A phenylalanine on one strand of the target, the damage-inducible protein DinB from an Acidobacteriota bacterium, lends its aromatic ring to a site where strands meet helices. The binder is a helical miniprotein of 88 residues.

Target sequence: MPLADAIIAELEREGKSTARILERVPREKFAWKPHEKSMSLGQLAWHIANLPSAALRMLRDGRVEVGKARPAANPDETQDLVEVFHRNLETLKSALLETSDAALMERFSFTRDGEPLTSFPKLGMLRTVLLNHSYHHRGQLTVYLRLLDIPVPAMYGRSADESAFDR

Starting binder sequence: SDEEEKAFYSWLIAQMPTLHQSFVMEVVYKVEEGKYDEKDVEKEFKDQKKQYKRLISKTDDEDEIEQLNDLIKLLKKSKKLVLKYMNQ

This is the structural model for those sequences.
Amino acid sequence: MPLADAIIAELEREGKSTARILERVPREKFAWKPHEKSMSLGQLAWHIANLPSAALRMLRDGRVEVGKARPAANPDETQDLVEVFHRNLETLKSALLETSDAALMERFSFTRDGEPLTSFPKLGMLRTVLLNHSYHHRGQLTVYLRLLDIPVPAMYGRSADESAFDR
Amino acid sequence: SDEEEKAFYSWLIAQMPTLHQSFVMEVVYKVEEGKYDEKDVEKEFKDQKKQYKRLISKTDDEDEIEQLNDLIKLLKKSKKLVLKYMNQ
Repeated sequence: MPLADAIIAELEREGKSTARILERVPREKFAWKPHEKSMSLGQLAWHIANLPSAALRMLRDGRVEVGKARPAANPDETQDLVEVFHRNLETLKSALLETSDAALMERFSFTRDGEPLTSFPKLGMLRTVLLNHSYHHRGQLTVYLRLLDIPVPAMYGRSADESAFDR
Repeated sequence: SDEEEKAFYSWLIAQMPTLHQSFVMEVVYKVEEGKYDEKDVEKEFKDQKKQYKRLISKTDDEDEIEQLNDLIKLLKKSKKLVLKYMNQ
């Protein structure tokens, strides 16, 4: 069984949860920040929505220059947040369907001035830069929603607003 | 800036336990494909140790240094397991 199949299954399962919380993000609150040093709600939500697109570029390129690794976080007011997330996710899943075990074991590098700082398998890049990173920011987003008095969907279990069985 | 570079290295160091597992998986995969013999395994583990040592030189944080030293110890154990697997 291809290694990519397990990643695709995780993306499908976790993608449903991520879409549910992104659906709760009100466009009129995109500029709101919990603190002056924090990302705004819109920046955080669009960062999450664009992580699959950034991961796909890293998968294809096999490298990224430090300081240019961040996906765009600025809201794109010409597009719907949830639709963009679904499109980015499906594009990544389609690419992974065509990605061999050998390709996942090829090295990804962070570079500085064109020189590798560190190298590790693309499989490790997907786990750290995409999957773990998405869950981190999704957790932050639940706190943003709570602070804005927006109902928080169940994630890995119930929330104060939603039972795990009411999904 | 120096603060941004330090933050990047701290983040990267925090990922190393997870990336260690992917490194071992890569080595096992290439052994199974017939691409690595024992000399290749020895070289790859030596090169990985160099990466951890390089990261040690990028931090003054005692907890980060201890983590990286623990990963260097884990490399020895991981290598022994791979070599044992190859000789079965």

That phenylalanine is Phe120, and the binder's Leu19 rests against it. The binder's first helix runs across the site, from target Val66 and Phe110 at one end to Ala102 and Met105 at the other, while its second helix reaches Arg107, Thr118 and Ser119. All structures and effects described here are predictions from a model, untested by experiment. Each variant is built from and compared with the template, the best design so far. Mutations always refer to the binder.

What does Arg54Phe do in the second helix?

Result: The variant is predicted to bind much more weakly. Arg54 only grazes target Leu117, and with phenylalanine there the model finds no reliable binding arrangement. A flexible, polar side chain may suit this spot better than a rigid ring, though so slight a contact hardly explains the loss.

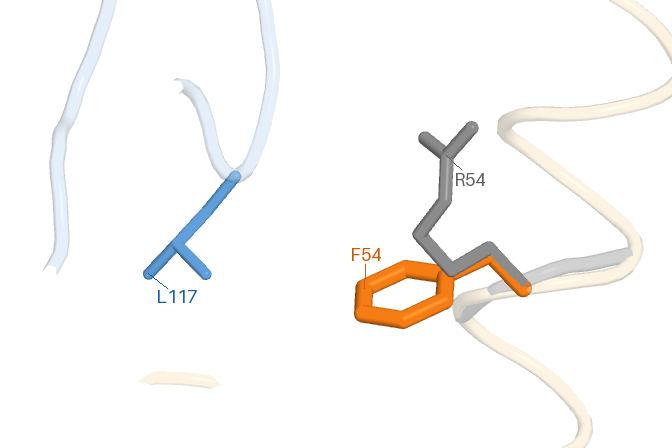
Arg54Phe is overlaid on the template's pose near target Leu117, with the old side chain gray, the new one orange and target residues blue. Only one of the repeated predictions is pictured each time, with dashes for its possible hydrogen bonds; the discussion ignores those that don't recur across predictions.

How do Leu12Met and Gln15Pro in the first helix fare alongside Arg54Ile in the second?

Result: Together they are predicted to diminish binding sharply. In the template, Leu12 lies against target Phe110 and Thr118, Gln15 against Thr128, and Arg54 just within reach of Leu117. The variant has no dependable placement. Proline, which cannot donate a backbone hydrogen bond, may disrupt the helix, but the three effects cannot be separated.

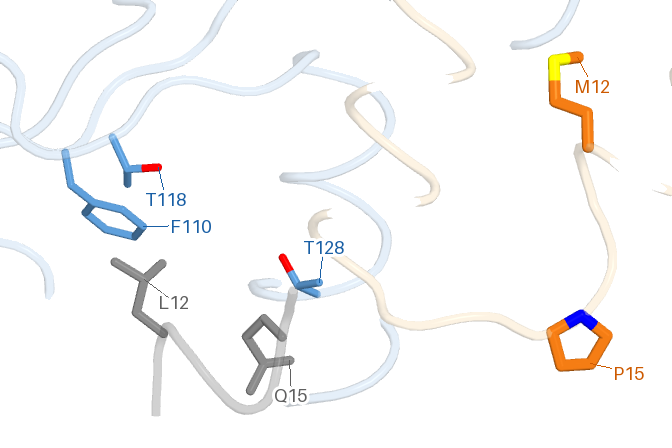
Leu12Met and Gln15Pro are overlaid on the template's pose beside target Phe110, Thr118 and Thr128.

What follows from Ser22Gln, midway along the first helix?

Result: Much weaker binding is predicted. The small serine sits against target Pro121, whereas the glutamine variant cannot be docked with confidence. The helix passes close to the target here, so a longer side chain is probably awkward to accommodate.

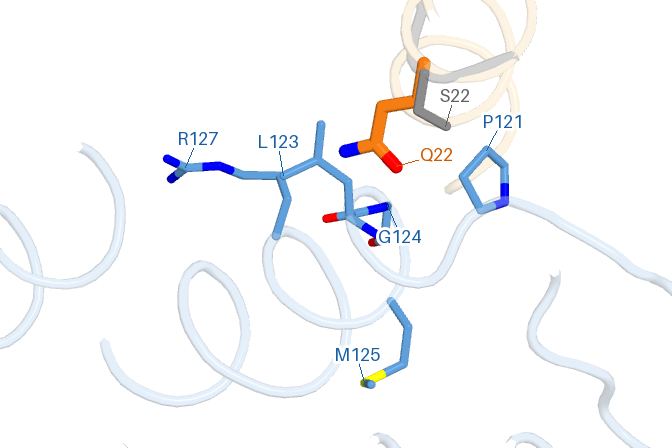
Ser22Gln is overlaid on the template's pose near target Pro121, Gly124 and Met125.

What is the effect of Ser78Asp in the third helix?

Result: This mutation is predicted to boost binding greatly, and the variant becomes the template. Neither serine nor aspartate keeps contact with the target. Elsewhere, binder Tyr9 now meets target Leu117, Gln51 packs against Ser119, and Arg54 forms a hydrogen bond to the Leu117 backbone. The effect seems indirect, and the contacts do not reveal how it arises.

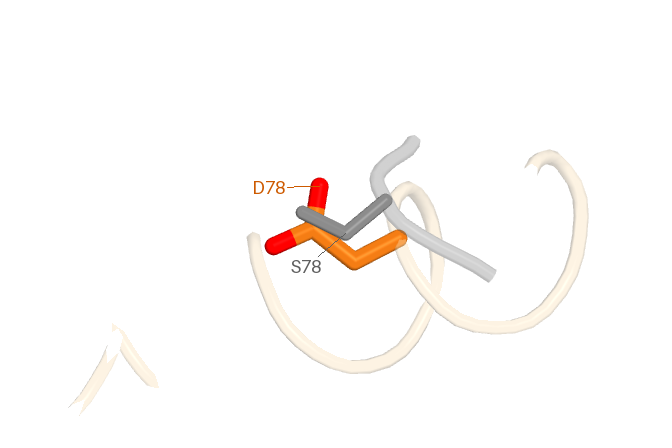
Ser78Asp is shown with no target residue close enough to be drawn.

What happens with Phe23Trp and Glu26Leu, both in the first helix?

Result: The pair is predicted to bind far more weakly. Phe23 brushes target Arg107 and Pro121, while tryptophan brushes only Pro121. Leu26 keeps the glutamate's packing against Met105 and Pro121 but loses its contact with Arg107, including the salt bridge. The binder shifts, and its Gln51 stops hydrogen bonding to target Thr118. Added bulk, lost polarity or both could be responsible.

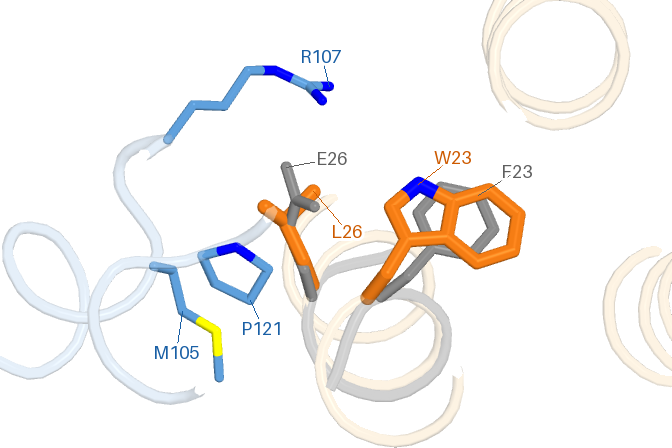
Glu26Leu and Phe23Trp are shown with target Met105, Arg107 and Pro121.

How does Met16Arg in the first helix combine with Glu44Met in the second?

Result: A large drop in binding is predicted. Arg16 makes a hydrogen bond to target Thr118, which methionine only skimmed. However, Met44 cannot reproduce the glutamate's salt bridge with Arg107, and binder Glu26 loses its packing against Met105. The lost charge pair may outweigh the new bond, though neither mutation is examined alone.

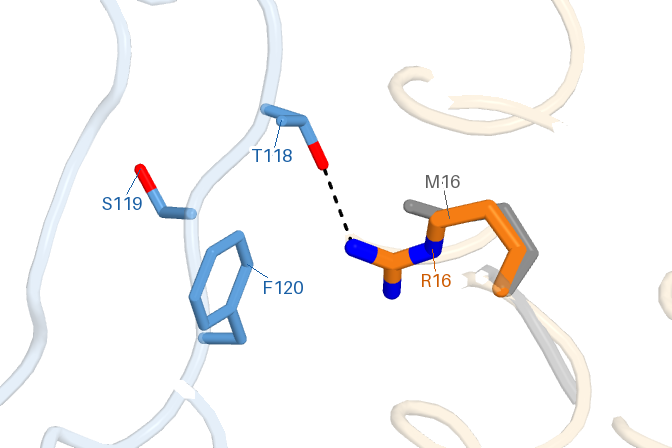
Met16Arg is shown beside target Thr118, Ser119 and Phe120.

What comes of Trp11Ser in the first helix?

Result: The variant is predicted to bind more weakly. Tryptophan covers target Phe110 and Val129, while serine makes no lasting contact. Binder Met25 picks up target Leu123, but packing is lost between Tyr9 and target Leu117, Leu12 and Phe110, and Gln51 and Ser119. The large ring appears to shield a hydrophobic patch and steady its neighbours.

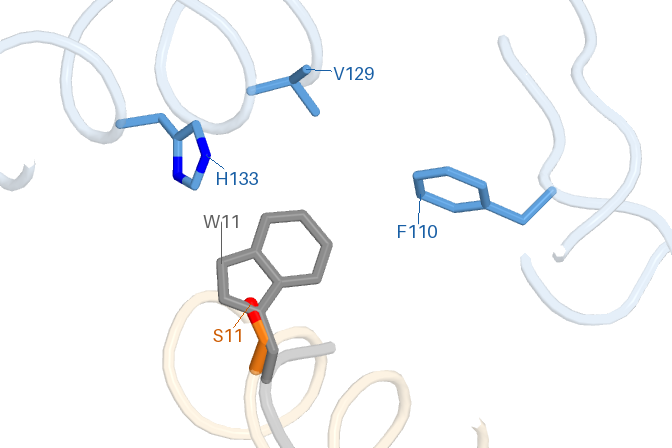
Trp11Ser is shown with target Phe110, Val129 and His133.

What about Leu19Phe and Glu26Val in the first helix, with Glu44Leu in the second?

Result: This combination is predicted to diminish binding severely. In the template, Leu19 nestles against target Phe120, Gly124 and Thr128, and both glutamates pair with Arg107. No credible complex emerges for the variant. It enlarges a central side chain and removes the arginine's acidic partners, and either change could be costly.

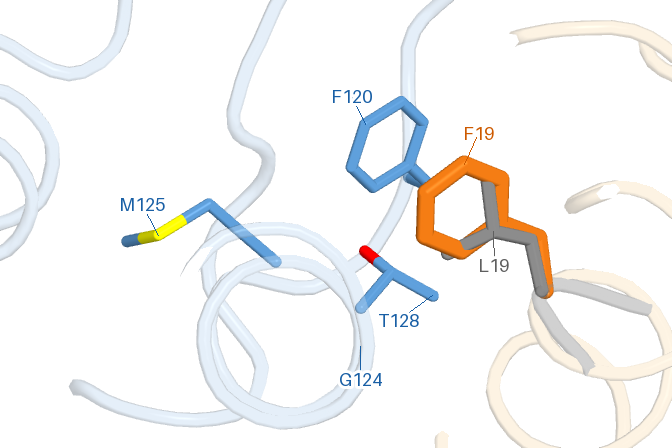
Leu19Phe is overlaid on the template's pose among target Phe120, Gly124, Met125 and Thr128.

How does the binder respond to Glu26Gln and Lys30Tyr in the first helix, plus Gln48Trp in the second?

Result: It is predicted to bind more tightly, and all three mutations enter the template. Gln26 gives up the salt bridge to target Arg107 but still packs against Met105 and Pro121, and adds a hydrogen bond to the Met105 backbone. Tyr30 lightly touches Met105, as lysine did, and also Glu106. Trp48 lies against Phe120, whereas glutamine only grazed Ser119.

Binder Thr18 and Met25 also gain contacts with target Arg127 and Leu123, while Tyr9, Leu12 and Gln51 lose packing against Leu117, Phe110 and Thr118, respectively. The aromatic contact and backbone bond are plausible contributors, but the credit belongs to the set.

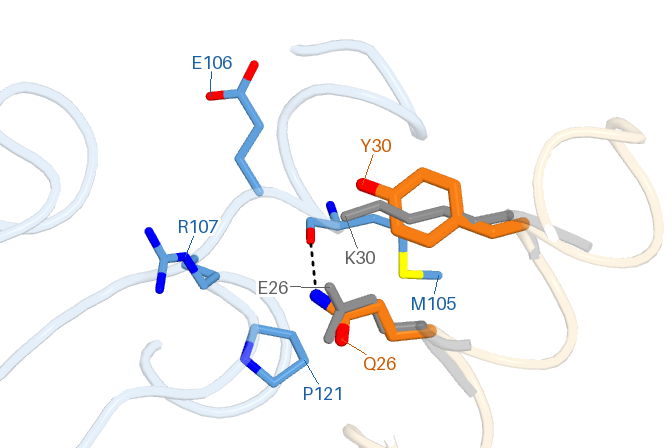
Glu26Gln and Lys30Tyr are shown with target Met105, Glu106, Arg107 and Pro121.

What do Thr18Ile and Ser22Gln in the first helix do together with Gln51Met in the second?

Result: Binding is predicted to be far weaker. Threonine packs against target Arg127 and Thr128, but isoleucine only skims them and Asn132. Gln22 now finds a place against Pro121 and Gly124. Met51 contacts Thr118 but cannot make the glutamine's hydrogen bonds to that residue and the Ser119 backbone.

Elsewhere, binder Glu4 pairs with target Arg70 and Leu12 regains Phe110, while Met25 loses Leu123 and Tyr29 loses Asp101. Both variants carrying Gln22 fare poorly, although here the missing hydrogen bonds may also matter.

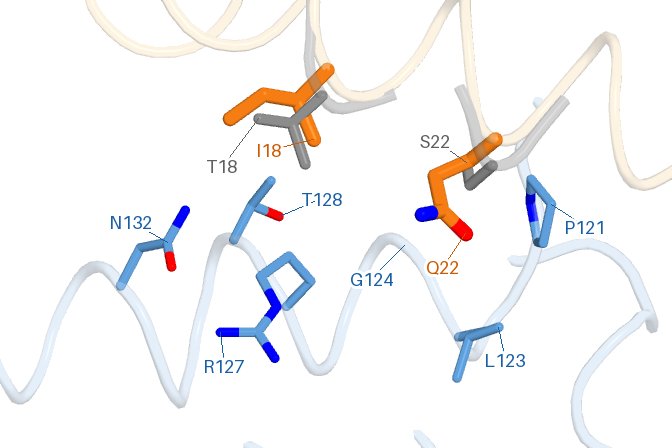
Thr18Ile and Ser22Gln are shown near target Pro121, Gly124, Arg127 and Thr128.

Where do Phe8His, Leu12Glu and Tyr30Phe, all in the first helix, lead?

Result: The three are predicted to diminish binding substantially. His8 keeps the phenylalanine's contacts with target Val66 and Phe110. Glu12 touches Phe110 and hydrogen bonds to Thr118, where leucine simply packed, and Phe30 settles closer against Met105. Binder Gln26 gains a hydrogen bond to Arg107, while Gln51 loses its bond to Thr118. Since contacts largely persist, the cost may lie in burying polar and charged groups against a hydrophobic patch.

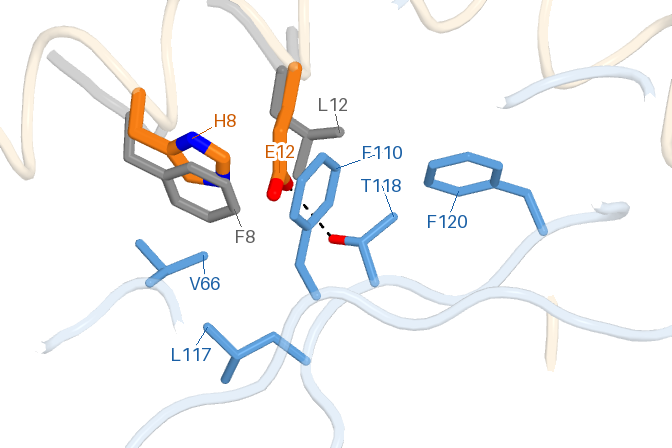
Phe8His and Leu12Glu are shown with target Val66, Phe110 and Thr118.

What is the outcome of Gln15Ser in the first helix and Trp48His in the second?

Result: Weaker binding is predicted. Ser15 still contacts target Thr128, but His48 no longer packs against Phe120 and merely brushes Ser119. Binder Tyr9 and Trp11 gain contacts with target Leu117 and Thr128, Leu12 trades Thr118 for Phe110, and Thr18 and Met25 let go of Arg127 and Leu123. The result fits a useful role for the large ring at position 48, without isolating it.

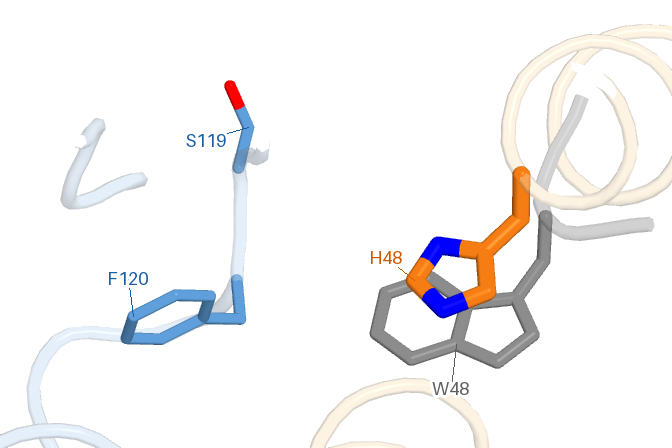
Trp48His is shown beside target Ser119 and Phe120.

What changes with Glu5Asp in the first helix and Lys58Leu in the second?

Result: The pair is predicted to boost binding, and both mutations join the template. The shorter Asp5 loses the salt bridge to target Arg112 and only grazes Val66. Leu58 lightly touches Arg112 and Leu117, where lysine had no persistent contact. Binder Tyr9 regains target Leu117, Leu12 regains Phe110 and Gln26 hydrogen bonds to Arg107, although Gln51 loses its bond to Thr118. The benefit may come from this resettling, since the mutated residues' own contacts explain little.

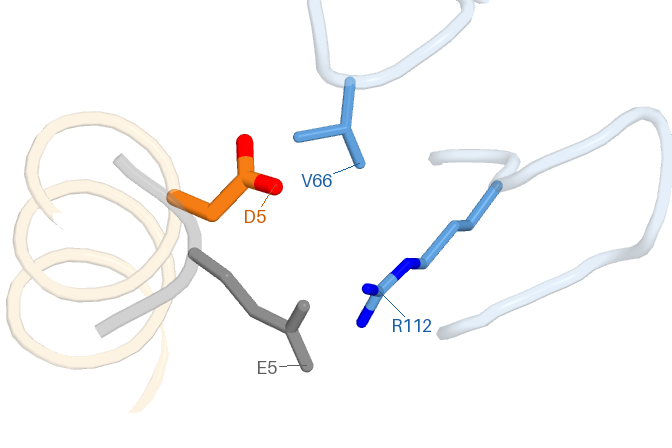
Glu5Asp is shown with target Val66 and Arg112.

How do Tyr9Trp and Leu19Arg perform in the first helix?

Result: The variant is predicted to bind much more weakly. In the template, Tyr9 hydrogen bonds to target Arg112 and rests on Leu117, while Leu19 fits against Phe120, Gly124 and Thr128. The model cannot place the variant convincingly. Tryptophan lacks the tyrosine's hydroxyl, and arginine brings length and charge into a largely nonpolar spot. Both replacements of Leu19 are larger than leucine, which suggests limited room, though each comes with other mutations.

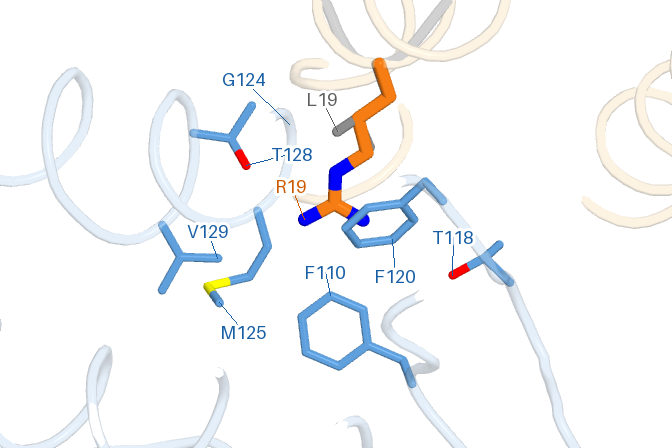
Leu19Arg is overlaid on the template's pose near target Phe120, Gly124, Met125 and Thr128.

What does Tyr30Gln do in the first helix?

Result: It is predicted to diminish binding. Tyrosine makes light contact with target Met105 and Glu106, while glutamine has no steady contact. The ring may provide useful cover at the rim of the interface.

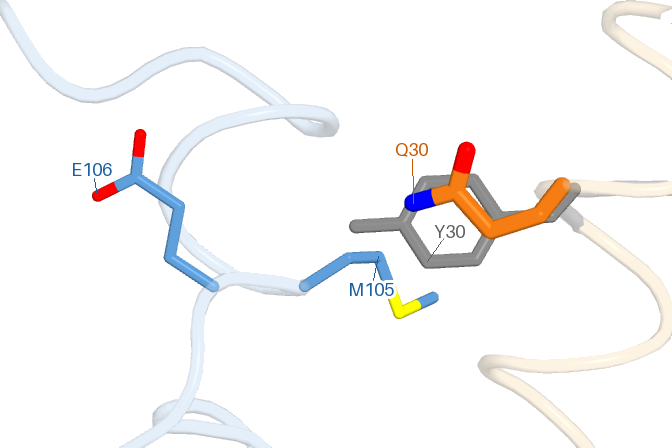
Tyr30Gln is shown beside target Met105 and Glu106.

The best design overall carries Glu5Asp, Glu26Gln, Lys30Tyr, Gln48Trp, Lys58Leu and Ser78Asp. It is predicted to bind much more tightly than the starting binder, and its interface is modelled with confidence.

Final binder sequence: SDEEDKAFYSWLIAQMPTLHQSFVMQVVYYVEEGKYDEKDVEKEFKDWKKQYKRLISLTDDEDEIEQLNDLIKLLKKDKKLVLKYMNQ

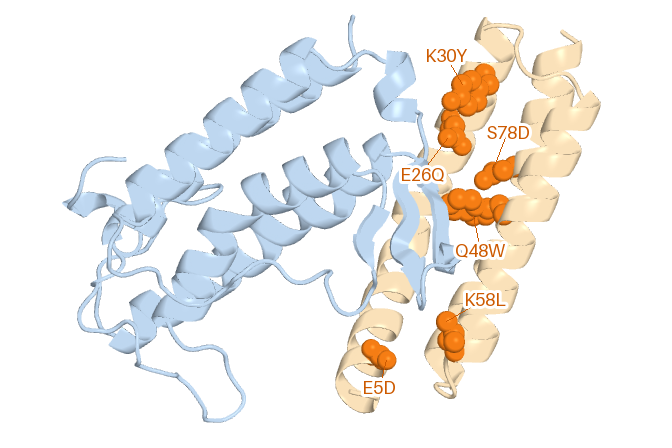
The final complex is shown with the target pale blue, the binder pale orange and the side chains that differ from the start as orange spheres.

For this target, the predictions favor hydrophobic side chains along the binder's first helix: Phe8, Trp11 and Leu12 around target Phe110, Leu19 against Phe120, and Tyr29 and Tyr30 near Met105. From the second helix, Trp48 adds a large ring against Phe120. Position 22 appears to need a small residue beside target Pro121.

Around this core, the favored binder residues are polar: Tyr9 bonding to target Arg112, Gln26 to the Met105 backbone and Arg107, an acidic Glu44 pairing with Arg107, and Gln51 and Arg54 reaching the strand backbone at Ser119 and Leu117. Aspartate is preferred to serine at position 78, away from the interface.

The predictions argue against extra bulk at positions 19 and 22, a small residue at 11, proline within the first helix, charge in the hydrophobic patches, and nonpolar replacements at 26, 44, 51 and 54. Of these cautions, those on positions 11, 22 and 54 have the support of single mutations, while the others are inferred from combinations.